Designing a minibinder against ABR011Wp

A tyrosine on one of the target's helices sits at the centre of this site, with leucines and a methionine nearby and charged residues toward the edges. The target is ABR011Wp from Eremothecium, possibly a single domain of it.

Target sequence: MNSRMPEAPPPPRSACQMERALLQLVVEDDAKALVFVLGQDARRYFEEELPASPFEFPSPQAVANSRQNVGVMFLDKLQYLYMYLTKLEVDEAPEYRTLVVYGLEQLLGAGGELDADQVRLASLIYNTAFRVRVRHGAAVRFVAHGAPHAQLQQLEAHWRLFT

Starting binder, 89 residues: DDDLSELEELLLEYGAALRSGDLEKAQAYMARLVAYDDGDEPEGPVTFTTPNGKTYTFEPSSDDPDDDDSDEDVRFVAKLSFLYFLFRR

Predicted complex (target, then binder):
């Protein structure tokens, strides 16, 4: 009996995807961005692994600009994300050009096929995030901490199109 | 299976209240959402640490009659501070 899965290629490193997202944010002029870092594993990446990474930002000026323009918010609970996104939606003026949501699947507990509660909660998050995009013109990106989750990607595409 | 979970109901009610401008109702649902998953309201101050390393302490919402009845402006400032800390970067 083969109890092990076939040797699949390792999933793409979430660190690489997040490093690319951060690089894109750093090279943008004066545009404010907010990065939501969701859950303890994503927080550990930002606090421990990212500083030790060989990834290099393009210039000292880009680093200085990112400290002024890129905010990071660590959230451990799904309701904190929803409340903040809803606050951004209802604000009368846009504050951020870009929102990055890193690690949503970890807060949802999405390890396999989503149950009905997980689908509804993810839908609330995607809908609210894309309401911010619709009302304020913010670019909204979702970045997985681990392997991408196919059902979540489908839900994200749906709500991006139909919000 | 069509029944909403308690968390989903709270989120929907919070969102509706905030979008309609009913800030008092939104604050009430926000307090319940903050206390969700722990079962009871936090027993002590809630602490937030920003990426800059600054720590902010927030007293939990309270209905204690004597302490809270002494100064309605102080209670209002505390509620605003809670909202500010939730949205602080």
């Amino acid at each position: 009996m083969n109890s092990r899965m076939p040797e699949a290629p390792p999933p793409p490193r979430s660190a690489c995807q997040m490093e690319r997202a951060l690089l894109q944010l750093v090279v943008e002029d004066d545009a404010k961005a907010l990065v939501f870092v969701l859950g303890q594993d994503a927080r550990r990446y930002f606090e421990e692994e990212l500083p030790a990474s060989p990834f290099e930002f393009p210039s000292p000026q880009a680093v200085a600009n990112s400290r002024q323009n890129v905010g990071v918010m660590f959230l451990d609970k799904l309701q904190y994300l929803y409340m903040y996104l809803t606050k951004l939606e209802v604000d009368e003026a846009p504050e951020y050009r870009t929102l990055v949501v890193y690690g949503l699947e970890q807060l949802l507990g999405a390890g396999g096929e989503l149950d009905a509660d997980q689908v509804r909660l993810a839908s609330l998050i995607y809908n609210t995030a894309f309401r911010v995009r619709v009302r304020h013109g913010a670019a909204v990106r979702f970045v997985a901490h681990g392997a991408p989750h196919a059902q979540l990607q489908q839900l994200e595409a749906h709500w991006r199109l139909f919000t | 299976d069509d029944d909403l979970s308690e968390l989903e109901e709270l989120l929907l009610e919070y969102g509706a209240a905030l979008r309609s401008g009913d800030l008092e109702k939104a604050q009430a649902y926000m307090a319940r959402l903050v206390a969700y998953d722990d079962g009871d309201e936090p027993e002590g101050p809630v602490t937030f640490t920003t990426p800059n390393g600054k720590t902010y302490t927030f007293e939990p919402s309270s209905d204690d009659p004597d302490d809270d009845d002494s100064d309605e402006d102080v209670r209002f400032v505390a509620k605003l501070s809670f909202l500010y800390f939730l949205f602080r970067r």

The binder lays its first helix across that tyrosine, Y82. All structures and binding effects here are model predictions, and experiments might show otherwise. Each variant makes several swaps in the template, the best design so far. Swapped residues always belong to the binder.

Variant 1. How would you characterise the binding outcome of L4F, L7R, E8A and L33K? On helix 1, L4 grazes target R120, L7 rests on target Q79 and L121, and E8 lies on target L124 and forms a salt bridge with R120. L33, on helix 2, meets target Q79 and M83. Result: Predicted binding is greatly impaired, and no reliable pose emerges. Putting positive charges in place of two packed leucines is a plausible cause, though the swaps cannot be separated.

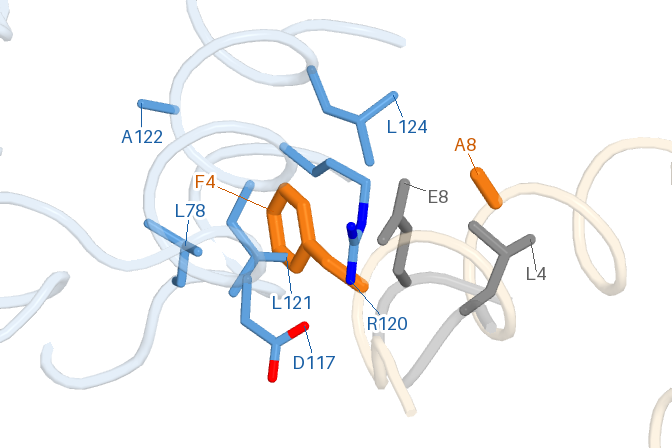
L4F and E8A laid onto the template's pose near target D117, R120, L121 and L124, with old side chains gray, new ones orange and target residues blue. Throughout, dashed lines are the polar contacts of just the one model drawn; some don't hold up in repeat predictions, and the text doesn't count them.

Variant 2. Do Y14M and R19M make this a better binder? Both sit on helix 1: Y14 covers target Y82, M83 and T86, while R19 pairs with target E89, close to the like-charged R131. Result: No, it is predicted to be far worse, with no dependable placement. Losing a ring and a salt bridge may outweigh any relief from repulsion.

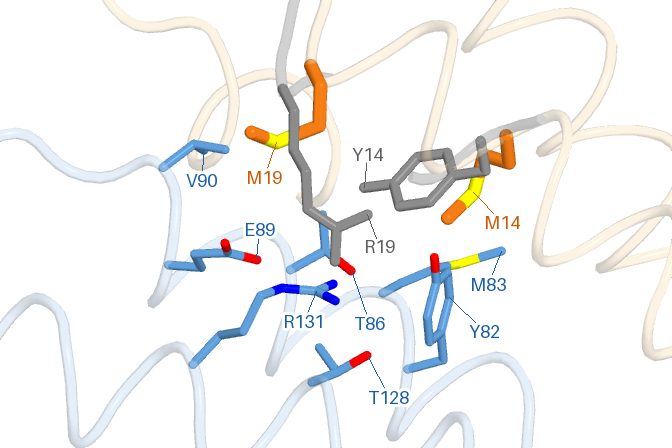
R19M and Y14M beside target Y82, M83, T86, E89 and R131.

Variant 3. What do E8N and G15R do to affinity? E8 supplies the salt bridge to target R120, and G15, midway along helix 1, only brushes target Y82 and T86. Result: They lower predicted affinity sharply, leaving the pose uncertain. Asparagine gives up the charge pairing, and arginine probably needs more room than the glycine position offers.

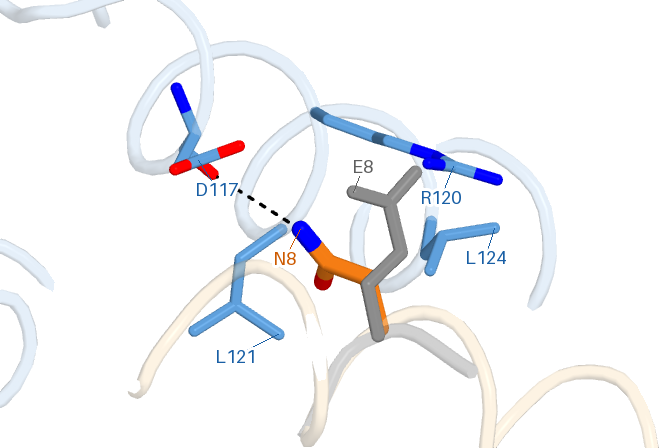
E8N near target D117, R120, L121 and L124.

Variant 4. Are D1Y, L7F, L11Y and D37A a good or bad idea for binding? D1, at the chain's tip, has no lasting contact. L7 touches target Q79 and L121; L11 lies against target Q79, Y82 and L124; and loop residue D37 pairs with target K77. Result: A bad idea; predicted binding drops steeply and no convincing complex forms. Two new rings a helical turn apart may crowd the interface, and a salt bridge is removed too.

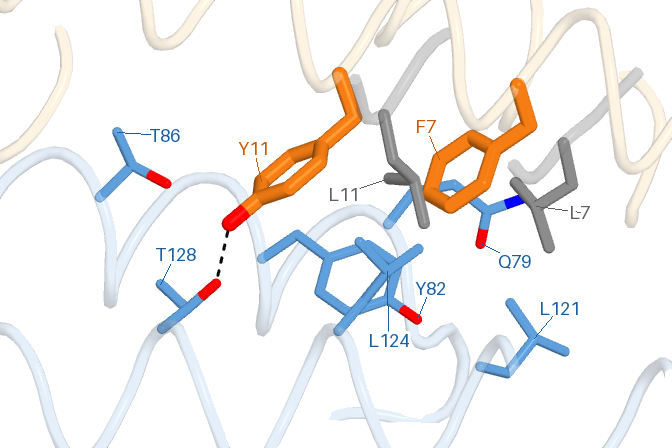
L11Y and L7F among target Q79, Y82, L121 and L124.

Variant 5. How does binding fare with L11M and Y14F? L11 packs against target Q79, Y82 and L124, with a backbone hydrogen bond to Y82. Y14 lies over target Y82, M83 and T86. Result: Predicted binding improves, and both swaps enter the template. In a shifted pose, M11 keeps Y82 and L124 and trades Q79 for L121, F14 retains the tyrosine's partners, and binder F48 picks up target M73. Flexible methionine may fit better between the leucines, and the hydroxyl at 14 appears dispensable, but neither swap is tested alone.

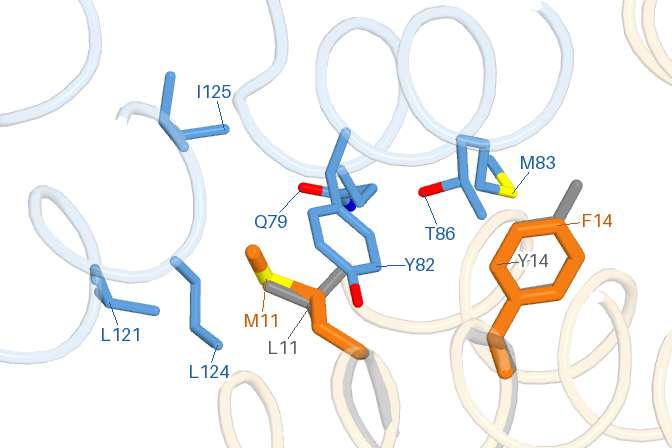
L11M and Y14F against target Y82, M83, T86, L121 and L124.

Variant 6. Do M11A and P51R improve the binder? M11 spans target Y82, L121 and L124, whereas the binder's loop residue P51 skims target V70, G71 and Y96. Result: No, the prediction is much worse. The pose moves, A11 holds Y82 but loses both leucines, and R51 hardly reaches target E95. The lost hydrophobic packing is the likelier cause.

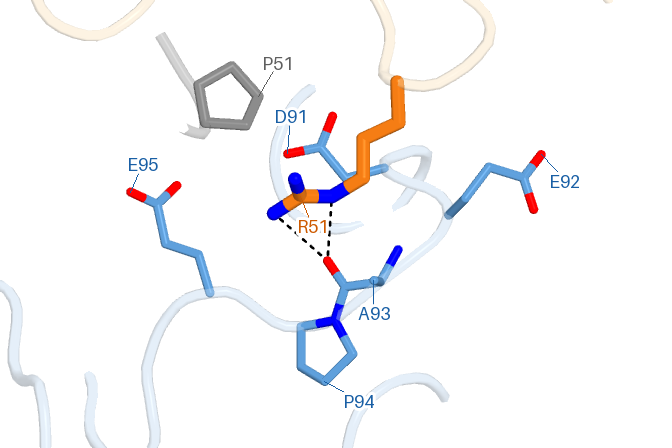
P51R near target D91, P94 and E95, with the old binder laid onto the new pose.

Variant 7. What happens to affinity with L4E and F82S? L4 just reaches target R120, and the binder's F82, on helix 3, makes no sustained contact. Result: Nothing meaningful; predicted affinity holds steady and the template stays. After a shift in pose, E4 lies against target D117, while S82 remains off the interface. Both positions seem peripheral, which could explain why even neighbouring acids are tolerated.

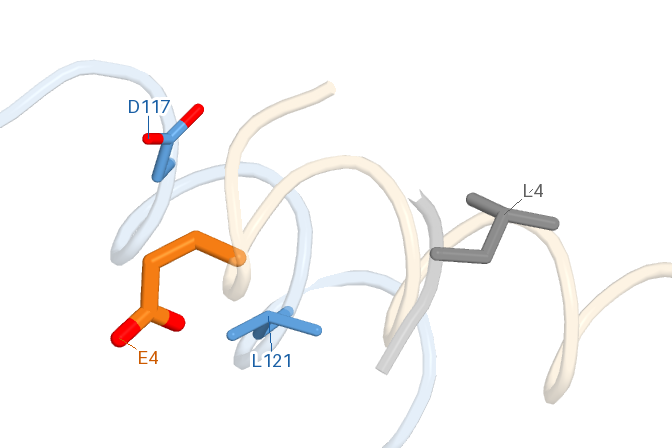
L4E near target D117 and L121, with the old binder laid onto the new pose.

Variant 8. G15H, R19Y, L33K and N52L: good idea or bad? G15 lightly touches target Y82 and T86. R19 pairs with target E89 and hydrogen-bonds to T128, L33 packs against target Q79 and M83, and loop residue N52 grazes target R67. Result: Bad; computed binding falls heavily, without a trustworthy pose. Bulk at 15, loss of arginine at 19 and lysine at 33 each recur from earlier poor variants, so any could be responsible.

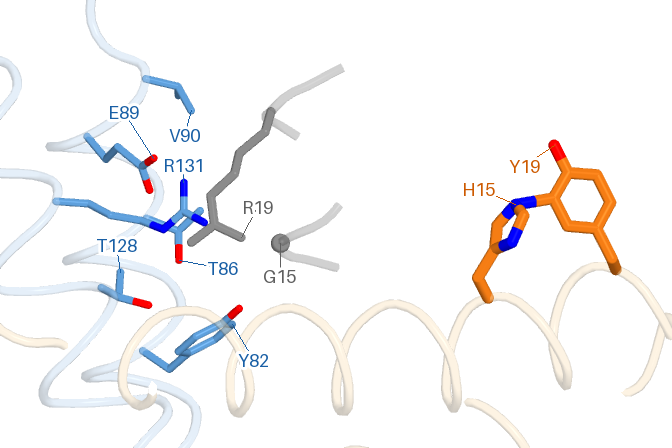
R19Y and G15H laid onto the template's pose near target Y82, T86, E89 and R131.

Variant 9. How would you describe binding after F14I and L18E? F14 covers target Y82, M83 and T86, and L18, one turn along, rests on target T86 and V90. Result: It is predicted to be severely impaired, and the binder finds no clear position. Branched isoleucine may not replace a flat ring, and glutamate brings a charge to a largely nonpolar contact.

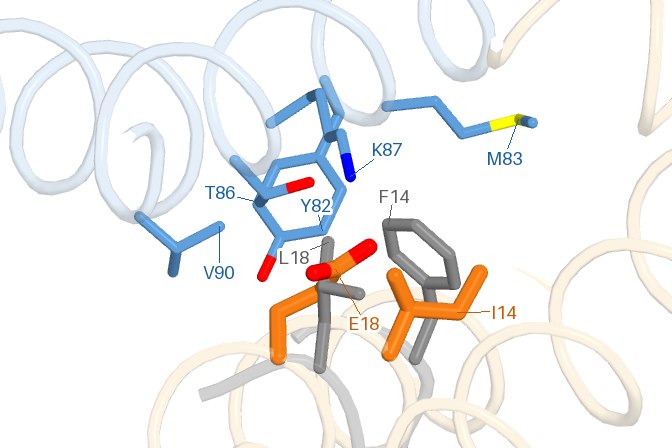
L18E and F14I beside target Y82, M83, T86, K87 and V90.

Variant 10. Is the binder better with D3E and L7V? D3, early in helix 1, scarcely meets target R120, while L7 touches target Q79 and L121. Result: No, it is modelled as far worse. The binder adopts a different pose, where E3 makes a backbone hydrogen bond with R120 and V7 keeps only Q79. Valine is probably too short to reach L121 as well.

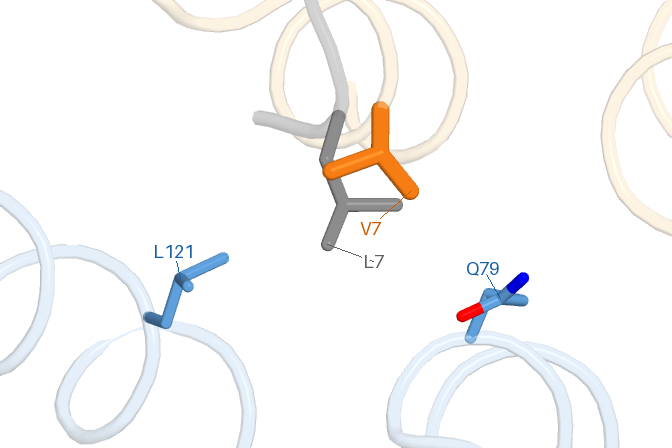
L7V beside target Q79 and L121.

Variant 11. What do E8A, G15P, D37S and L86V do to affinity? E8 and D37 form salt bridges with target R120 and K77, respectively. G15 brushes target Y82 and T86, and the binder's L86, on helix 3, has no stable contact. Result: They greatly lower expected affinity, and no credible pose remains. Proline may distort the main binding helix, on top of the two lost charge pairs.

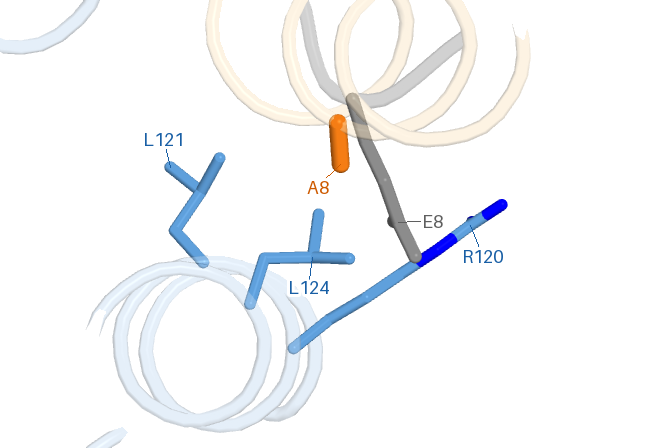
E8A near target R120, L121 and L124.

Variant 12. Are L18H, R19K, M30I and L86W a good idea? L18 sits on target T86 and V90, and R19 engages target E89, T128 and R131. M30, on helix 2, touches target M83, while binder L86 stays clear. Result: A bad idea; predicted binding drops a long way. With the pose shifted, H18 adds target K87, and K19 keeps the E89 salt bridge and meets V90 but loses the T128 hydrogen bond. I30 only grazes M83, and W86 skims target P51. These modest changes do not readily explain so large a loss.

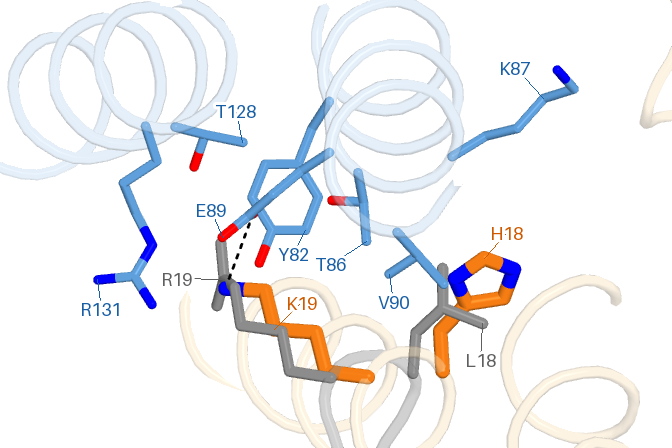
R19K and L18H near target T86, K87, E89, V90 and T128.

Variant 13. What is the binding outcome of L7Y, E8Y, L18Y and M30G? L7 touches target Q79 and L121, E8 pairs with target R120, L18 rests on target T86 and V90, and M30 meets target M83. Result: Modelled binding improves, and all four swaps join the template. The pose adjusts, and Y7 keeps its packing while hydrogen-bonding to the side chain and backbone of Q79. Y8 lies on R120 and L124, Y18 extends to K87, and G30 all but leaves M83. Binder M11 gains target L78 and Q79 but loses L121, and binder F48 leaves target M73. Broader packing and new hydrogen bonds plausibly repay the lost salt bridge, though the credit belongs to the set.

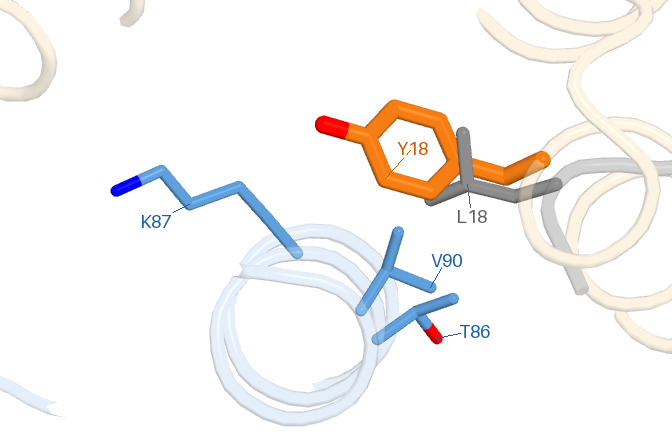
L18Y against target T86, K87 and V90.

Variant 14. Do L4I, Y7K, D37N and L83M make a better binder? L4 now touches target D117, Y7 hydrogen-bonds to target Q79 and rests on L121, and D37 lies against target K77 and Y80, hydrogen-bonding to Y80. Binder L83, on helix 3, has no regular partner. Result: No, a worse one by prediction. In the altered pose, K7 keeps only L121, N37 loses its contacts, I4 moves to R120, and binder M83 brushes target M83. Binder S5 gains a hydrogen bond to D117, which apparently cannot make up for those lost at Q79, Y80 and, from binder G15, Y82.

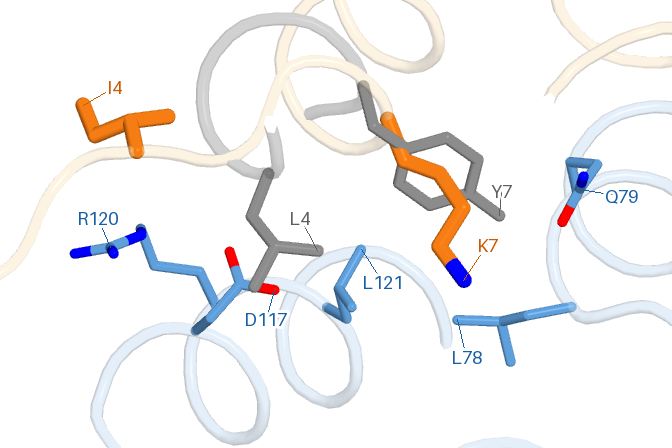
Y7K and L4I near target Q79, D117, R120 and L121.

Variant 15. How do Y8H, G15S, R19S and Y84A affect affinity? Y8 covers target R120 and L124, and the backbone of G15 hydrogen-bonds to target Y82. R19 pairs with target E89 and packs against T86, V90 and R131, while binder Y84, on helix 3, has no persistent contact. Result: They lower predicted affinity. As the pose shifts, H8 hydrogen-bonds to R120 and trades L124 for L121, S15 touches Y82 without the hydrogen bond, and S19 barely reaches V90. A84 stays clear. Binder Y18 gains a hydrogen bond to target D91, but F14 loses Y82. The missing salt bridge and looser hold on Y82 are likely contributors.

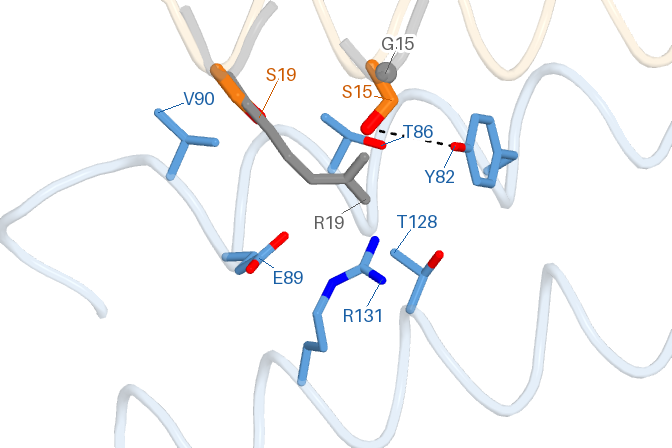
R19S and G15S beside target Y82, T86, E89, V90 and R131.

The best design is variant 13, carrying L7Y, E8Y, L11M, Y14F, L18Y and M30G. It is predicted to bind far better than the start, with a confidently modelled interface.

Final sequence: DDDLSEYYELMLEFGAAYRSGDLEKAQAYGARLVAYDDGDEPEGPVTFTTPNGKTYTFEPSSDDPDDDDSDEDVRFVAKLSFLYFLFRR

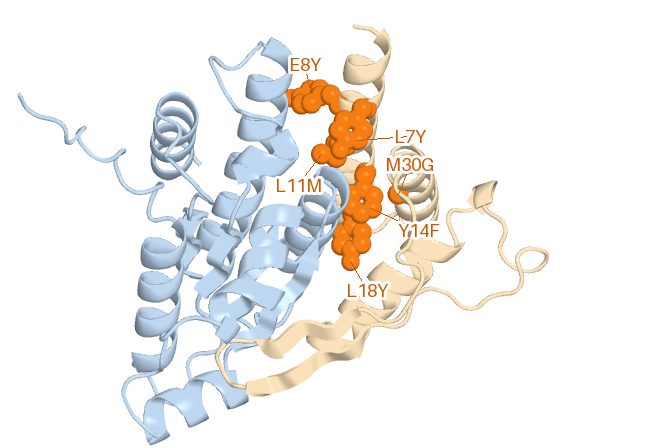
The whole final complex, with the target pale blue, the binder pale orange and side chains that differ from the start as orange spheres.

What does this target want? The predictions favor a helix that carries the interface on binder positions 7, 8, 11, 14, 15, 18 and 19, although most preferences are inferred from grouped swaps. At its centre they favor a long, flexible hydrophobic side chain at 11, an aromatic ring at 14 and glycine at 15, all close against target Y82. Tyrosine suits 7, where it can both pack and hydrogen-bond at target Q79. It also suits 8, over target R120 and L124, and 18, over target T86, K87 and V90. Arginine at 19 pairs with target E89, and every variant replacing it fares worse.

Beyond that helix, the predictions favor keeping leucine at 33 against target Q79 and M83, and aspartate at 37 beside target K77 and Y80. Binder positions 4, 30 and 82 look more forgiving. The changes to avoid are short side chains at 7 or 11, positive charge at 7 or 33, nonaromatic residues at 14, bulk or proline at 15, and an acid at 18.